The target is a 3-oxoacyl-ACP synthase from Nonlabens, or possibly one domain of it. Its binding site is a patch of strands rich in hydrophobic side chains, bordered by loops and part of a helix.

Target sequence: MNHQELLEFKQQVHQACMALVQSQLDTIQKSLDELMEAKSSETKSSAGDKYETGMAMIQNQEELYKRQRADARSRQNKLKSISPTTQLTKADKGALILSSLGNFYICIGLGKVVVEGHEVYVISIESPLGKSLKGKQCGEELTFNGKTSSIENVV

The starting design is a 79-residue helical minibinder: MSKLEKILEQFIKNFDAETEEEKKFVEEMKKKVKTKEEAIEEMAKMFQYAFTGDSLDSGYSEDFYEMAKKNVDEFYKNN

Predicted starting complex, target first:
């Protein structure tokens, strides 16, 4: 890929990350909607101690989903704050790094995405792997899963 | 040495624990991992930690499990 194709690829990777986080938010919201429906049924059909126990379990699960939603929204906001059109020569937030050990996009920790048949590892700059890469440029070494190779490109 | 013992030695070498949390994780992994599946689960935790910085106690996502499974399966095939 030439430099322009790599920049376009980085933008596609960013959009795949945005879609993944939105899908995570949608899944959490569906779980909350289903829980609220169950909560309504519980209030209609239960009485006494069973009602109090059932409601407490639902409220605990509701709090868990709301925390998950808040965390996913925070990740979405972090991702939105990163410009995928900014050209970089050193590993930092918004960099796409190419190597024989894999392709890495530094934004938030999402794991792996597949974009146009290419696997990309999506990492946080603040993670152990992100910290080990920060400031590195083409020709410098990266270590991943016990293997060391040169950074072939940074965009 | 068994394949399990070999891969655990490789995990320890590659993880290169420095912090107390990391060292504690390695010691617990040495004690509790008895099966290939348990090794995959521990590697998934190590991958999620390495990529996200989330605590080693926070578990792992399915994506990190699949990454770990691919690595362990390949190790078992080649050793």
């Amino acid at each position: 890929m030439n430099h322009q194709e790599l920049l376009e690829f980085k933008q596609q990777v960013h959009q795949a990350c945005m879609a993944l986080v939105q899908s995570q938010l949608d899944t959490i919201q569906k779980s909350l909607d289903e829980l609220m429906e169950a909560k309504s049924s519980e209030t209609k059909s239960s009485a006494g101690d069973k009602y109090e126990t059932g409601m407490a379990m639902i409220q605990n699960q509701e709090e868990l989903y709301k925390r998950q939603r808040a965390d996913a929204r925070s990740r979405q906001n972090k991702l939105k704050s990163i410009s995928p059109t900014t050209q970089l020569t050193k590993a930092d937030k918004g960099a796409l790094i190419l190597s024989s050990l894999g392709n890495f996009y530094i934004c938030i920790g999402l794991g792996k995405v597949v974009v146009e048949g290419h696997e990309v590892y999506v990492i946080s700059i603040e993670s152990p792997l992100g910290k080990s890469l920060k400031g590195k440029q083409c020709g410098e070494e990266l270590t991943f899963n016990g293997k060391t190779s040169s950074i072939e490109n940074v965009v | 040495m068994s394949k399990l013992e070999k891969i655990l030695e490789q995990f320890i070498k590659n993880f290169d624990a420095e912090t107390e949390e990391e060292k504690k994780f390695v010691e617990e992994m040495k004690k509790k991992v008895k099966t290939k599946e348990e090794a995959i689960e521990e590697m998934a935790k190590m991958f999620q930690y390495a990529f996200t910085g989330d605590s080693l106690d926070s578990g792992y996502s399915e994506d990190f499990y699949e990454m770990a499974k691919k690595n362990v399966d390949e190790f078992y095939k080649n050793n």

Each step mutates the parent sequence, meaning the best design so far, and is compared with it. All structures and binding effects are computed, and only experiments could confirm them. Every residue cited with a number above 100 belongs to the target, and the rest belong to the binder.

The first step is Phe51→Tyr, in the binder's third helix. The phenylalanine lies among target Gly111, Tyr121, Ile123, Leu129 and Phe144, while its backbone hydrogen-bonds to Ser124 and Ser127. The mutation is predicted to boost binding greatly and is carried forward. Tyrosine gives up Gly111 and Ser124 but reaches Phe104. Elsewhere, binder Ala50 meets Phe144 and Asp63 forms a salt bridge with Lys112, although Asn14 leaves Gly146. The longer aromatic side chain may seat the whole binder better.

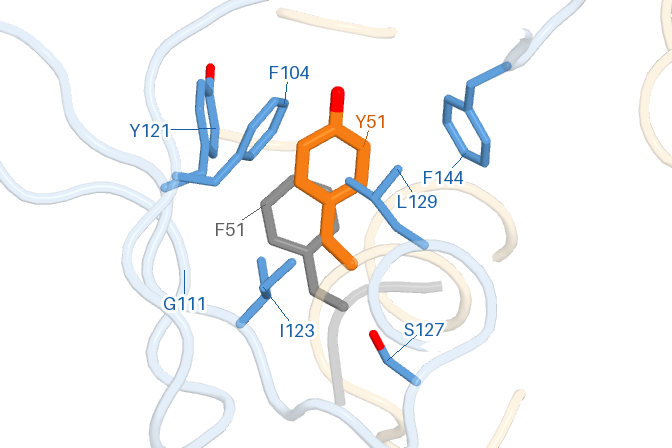
Phe51→Tyr among target Phe104, Tyr121, Ile123, Leu129 and Phe144, with the old side chain gray, the new one orange and target residues blue. Dashes in these pictures mark polar contacts in a single prediction; the discussion ignores those that don't recur across predictions.

Next comes Ala50→Lys. The alanine touches target Phe144, and its backbone hydrogen-bonds to Ser127 and Leu129. The calculation strongly disfavors the change and finds no reliable placement for the binder. With the backbone so close to the target, there is probably no room for a long, charged side chain.

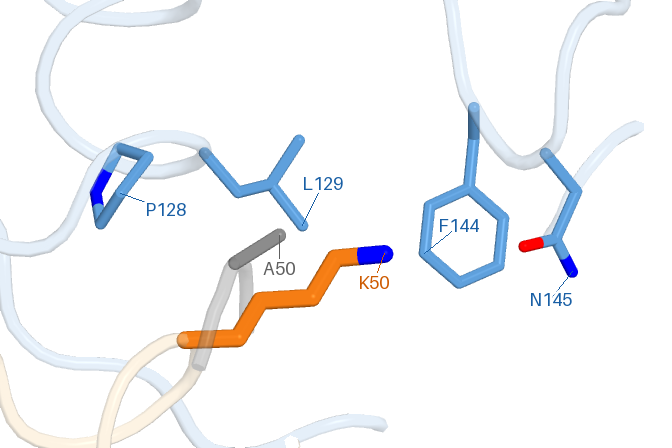
Ala50→Lys beside target Pro128, Leu129, Phe144 and Asn145.

Met46→Gln alters a third-helix residue that only grazes target Asn145. It is computed to be unfavorable. Glutamine is just as peripheral, but binder Phe47 loses contact with Phe144, and Asn71 loses its hydrogen bond to Asn145. A polar amide may support neighboring binder residues less well than a more hydrophobic group.

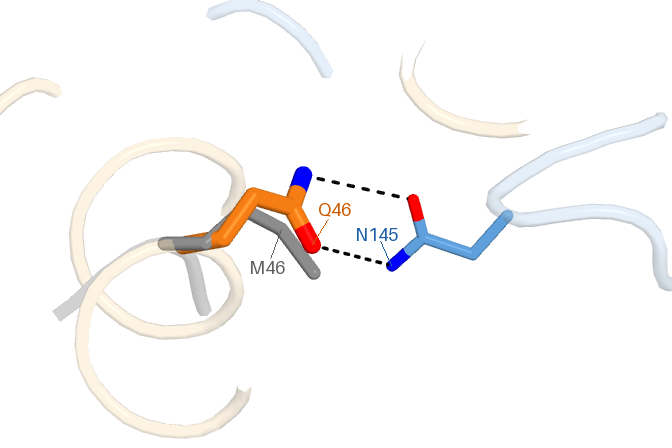
Met46→Gln near target Asn145.

Phe47→Tyr/Asp63→Glu/Phe64→Tyr spans the third and fourth helices. In the parent sequence, Phe47 rests against target Phe144 and Asn145, Asp63 pairs with Lys112, and Phe64 covers Gly111 and Tyr121. The combination is predicted to diminish binding sharply, and no dependable complex emerges. The added hydroxyls may be costly to bury, or the longer acid may fit poorly, but these effects cannot be separated.

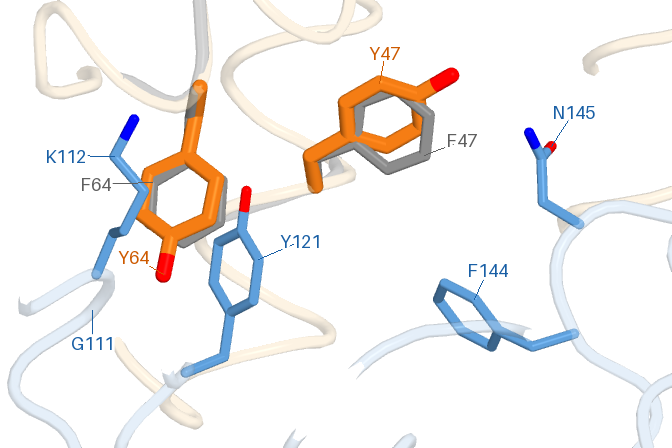
Phe64→Tyr and Phe47→Tyr laid onto the parent's pose, with target Gly111, Lys112, Tyr121, Phe144 and Asn145.

The next step is Thr52→Met/Gly53→Tyr/Asn71→Tyr. Thr52 ends the third helix against target Gly109, loop residue Gly53 brushes Ser127, and Asn71 in the fourth helix hydrogen-bonds to Asn145. The set is computed to be highly unfavorable. Met52 extends to Leu110 and Gly111, and Tyr53 lies against Glu126 and Ser127. However, Tyr71 loses the hydrogen bond, Phe47 leaves Phe144, and Phe64 leaves Gly111. The added bulk seems to make new contacts at the expense of the existing fit.

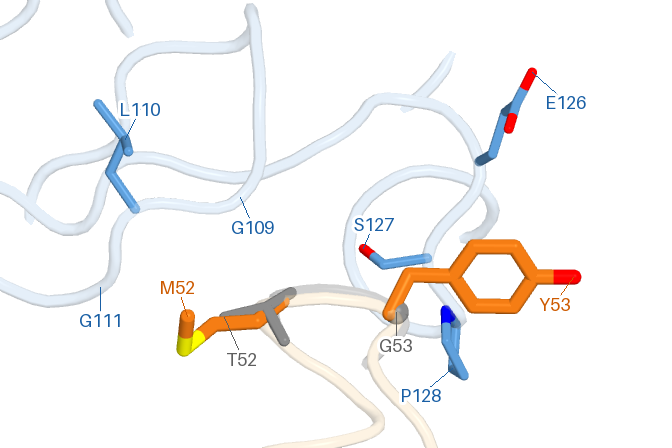
Thr52→Met and Gly53→Tyr with target Gly109, Leu110, Gly111, Glu126 and Ser127.

Met67→Leu changes a fourth-helix residue that leans on target Tyr121. The calculation is indifferent, so the parent sequence stands. Leucine scarcely reaches Tyr121, and binder Asn71 again loses its bond to Asn145, apparently at little net cost.

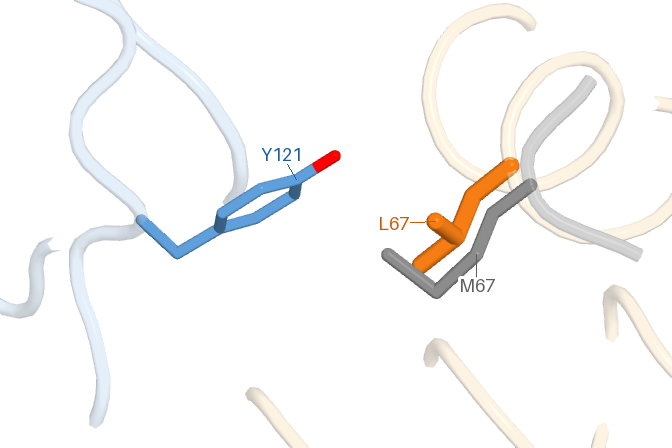
Met67→Leu beside target Tyr121.

Tyr49→Phe removes the hydroxyl from a third-helix ring lying against target Pro128. It is predicted to diminish binding. Phenylalanine still meets the proline, so the contacts do not explain the loss.

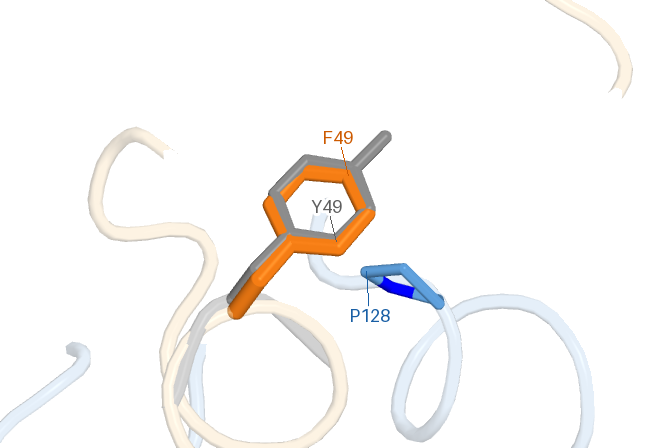
Tyr49→Phe beside target Pro128.

Asn71→Glu replaces the amide that hydrogen-bonds to target Asn145 with a longer, acidic side chain. It is favored by the calculation and joins the parent sequence. Glutamate keeps the bond, and binder Asn14 regains contact with Gly146. A carboxylate may be the better hydrogen-bond acceptor here, and nearby Lys147 could complement its charge, although no salt bridge appears.

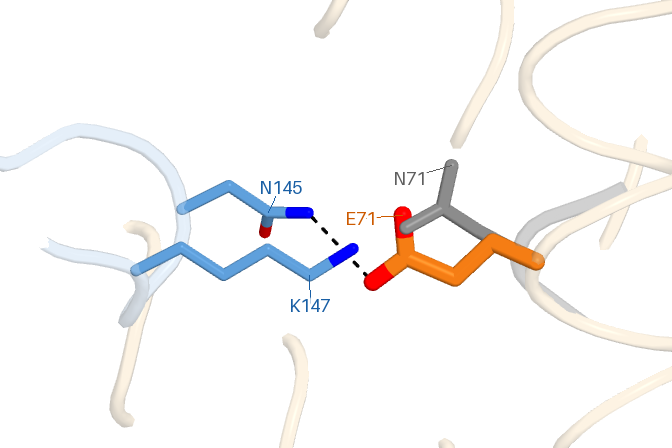
Asn71→Glu with target Asn145 and Lys147.

Ser61→Thr adds a methyl group to a loop residue that has no lasting contact with the target. The computed effect is neutral, and serine is retained. Threonine also stays clear of the target, while binder Ala50 gains Pro128 and Asn14 loses Gly146. A small change outside the interface probably matters little.

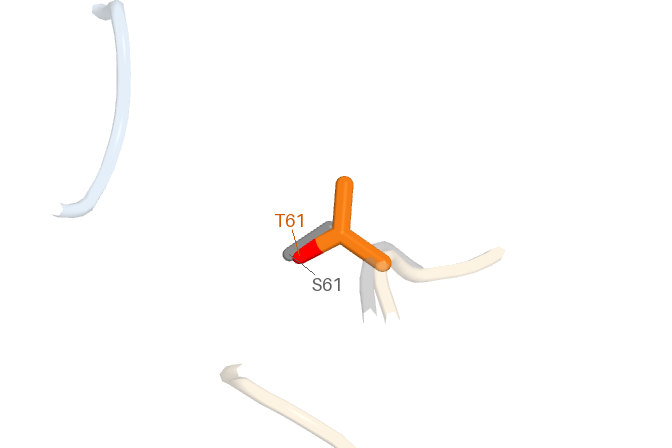
Ser61→Thr, with no target residue close enough to draw.

Phe47→Val/Tyr51→Glu/Phe64→Trp changes three aromatic residues. Phe47 adjoins target Phe144 and Asn145, Tyr51 occupies the hydrophobic patch, and Phe64 contacts Gly111 and Tyr121. The calculation strongly disfavors the set and gives no trustworthy bound structure. Placing a charge among nonpolar side chains at position 51 is a plausible cause, though the smaller valine and larger tryptophan may contribute.

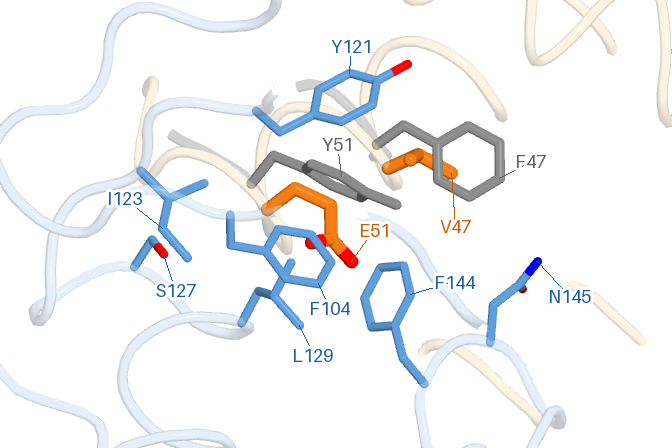
Tyr51→Glu and Phe47→Val laid onto the parent's pose, with target Phe104, Tyr121, Ile123, Leu129, Phe144 and Asn145.

Tyr51→Met changes only the residue that touches target Phe104, Tyr121, Ile123, Leu129 and Phe144. It is computed to be unfavorable. Methionine restores the backbone bond to Ser124 but misses Phe104 and Leu129. Binder Ala50 also loses Phe144, and Phe64 loses Tyr121. Hydrophobicity alone seems insufficient, since a slim, flexible chain covers less of this patch than tyrosine does.

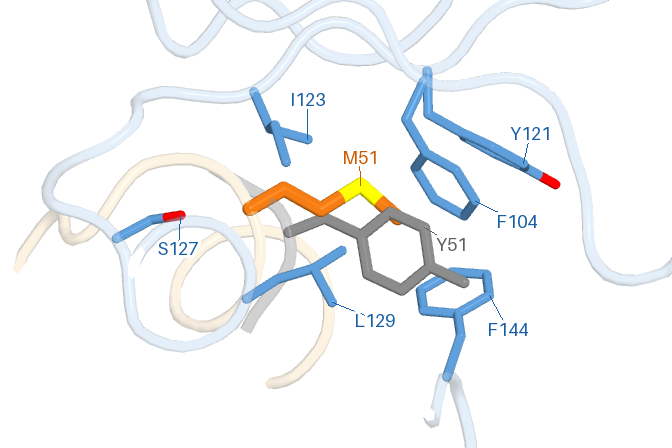
Tyr51→Met among target Phe104, Tyr121, Ile123, Leu129 and Phe144.

Ala50→Gly removes the methyl group that meets target Phe144. Predicted binding is essentially unchanged, and alanine stays. The backbone bonds to Ser127 and Leu129 survive. Positions 47 and 50 lose Phe144, Tyr51 loses Ile123, and Asn14 loses a hydrogen bond to Asn145. Together with the lysine result, this suggests that position 50 works mainly through its backbone and needs to be small.

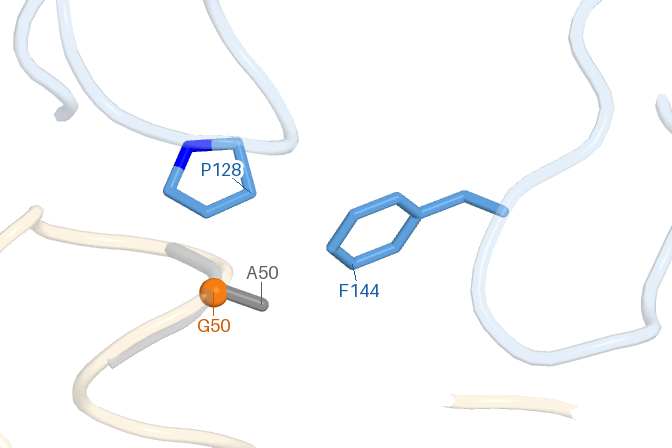
Ala50→Gly with target Pro128 and Phe144.

Met46→Tyr puts a ring where methionine skims target Phe144 and Asn145. It is computed to be neutral and is not adopted at this step. Tyrosine settles against Phe144 and binder Ala50 reaches Pro128, so added contact need not improve the prediction.

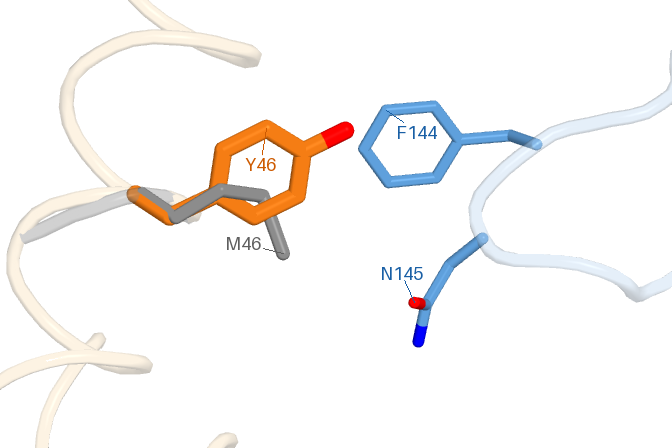
Met46→Tyr near target Phe144 and Asn145.

Tyr49→Glu exchanges the ring on target Pro128 for an acid. It is predicted to diminish binding greatly, and the binder can no longer be placed with confidence. Aromatic faces stack well on proline, and a flexible, charged side chain is probably a poor substitute.

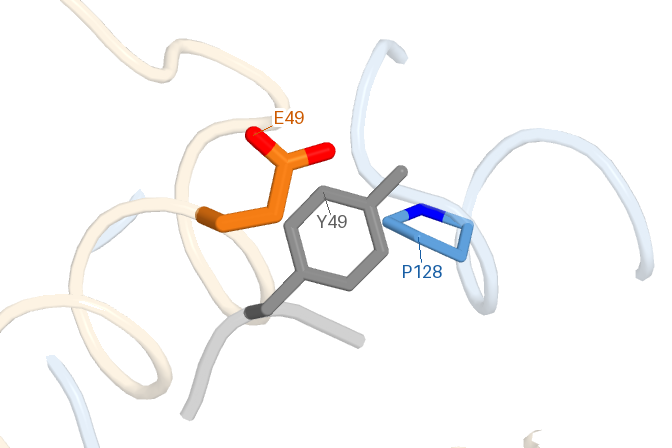
Tyr49→Glu beside target Pro128.

Asn14→Thr lies in the first helix, where asparagine touches target Asn145 and Gly146 and hydrogen-bonds to the Asn145 backbone. The change is strongly disfavored by the calculation. Threonine still touches Asn145 but makes no such bond. Binder Glu71 loses its own bond to Asn145, and Phe47 parts from Phe144. The short, branched side chain may loosen the binder's hold on this whole loop, even though Ala50 gains Pro128.

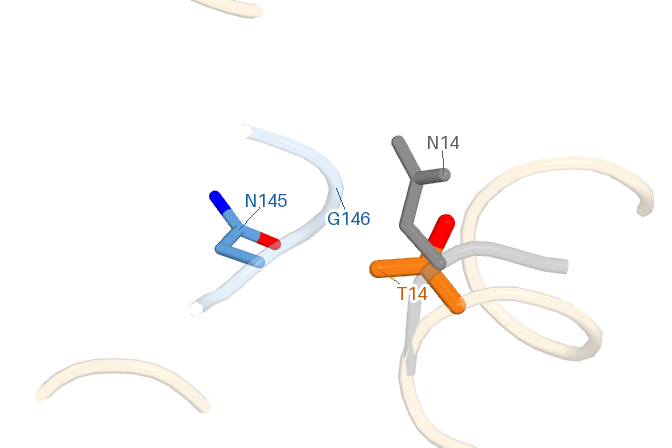
Asn14→Thr with target Asn145 and Gly146.

In Phe15→Ala/Met46→Tyr/Met67→Leu, first-helix Phe15 starts with no persistent target contact, Met46 lies at the fringe of Phe144 and Asn145, and Met67 meets Tyr121. The combination is predicted to boost binding and is kept. Neither Ala15 nor Tyr46 engages the target steadily, and Leu67 only brushes Tyr121. Binder Ala50 gains Pro128, while Asn14 loses its hydrogen bond, Phe47 loses Phe144 and Tyr51 loses Ile123. These contacts do not explain the gain. The methionine replacements are neutral when tried separately, but Phe15→Ala is never tried alone, so the credit belongs to the set.

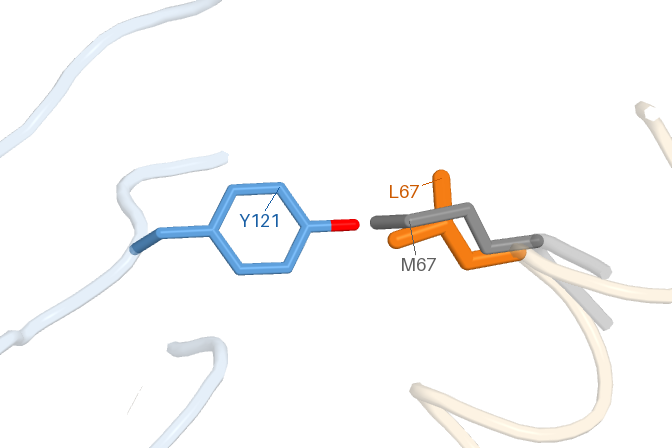
Met67→Leu, one of this step's mutations, beside target Tyr121.

The best design carries Phe15→Ala/Met46→Tyr/Phe51→Tyr/Met67→Leu/Asn71→Glu. It has a confidently modelled interface and is predicted to bind far better than the starting design.

Final sequence: MSKLEKILEQFIKNADAETEEEKKFVEEMKKKVKTKEEAIEEMAKYFQYAYTGDSLDSGYSEDFYELAKKEVDEFYKNN

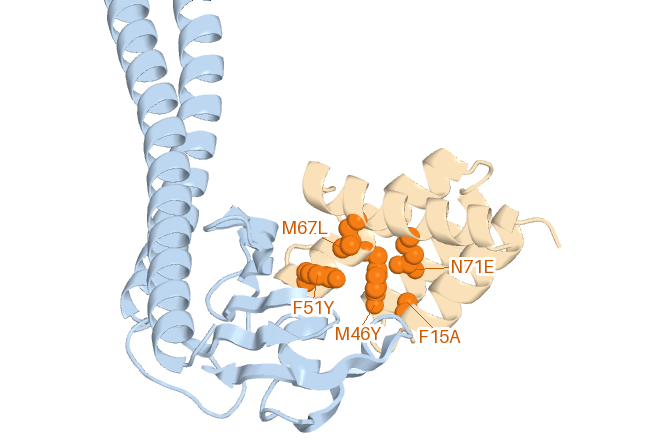
The final complex, with the target pale blue, the binder pale orange and side chains that differ from the start as orange spheres.

Against this target, the predictions favor an interface centered on binder positions 49 to 51. Tyrosine is the best residue tried both at 49, against target Pro128, and at 51, amid Tyr121, Leu129 and Phe144. Between them, alanine or glycine lets the backbone bond to Ser127 and Leu129. Around this center, the predictions favor Asn14 and Glu71 as polar partners for the target's Asn145 loop. The best design also retains Phe47, Thr52, Phe64 and the Asp63 salt bridge to Lys112, although these positions are varied only in combinations. The predictions argue against a long, charged residue at 50, loss of the ring at 49 or 51, threonine at 14, glutamine at 46, and simultaneous added bulk at 52, 53 and 71.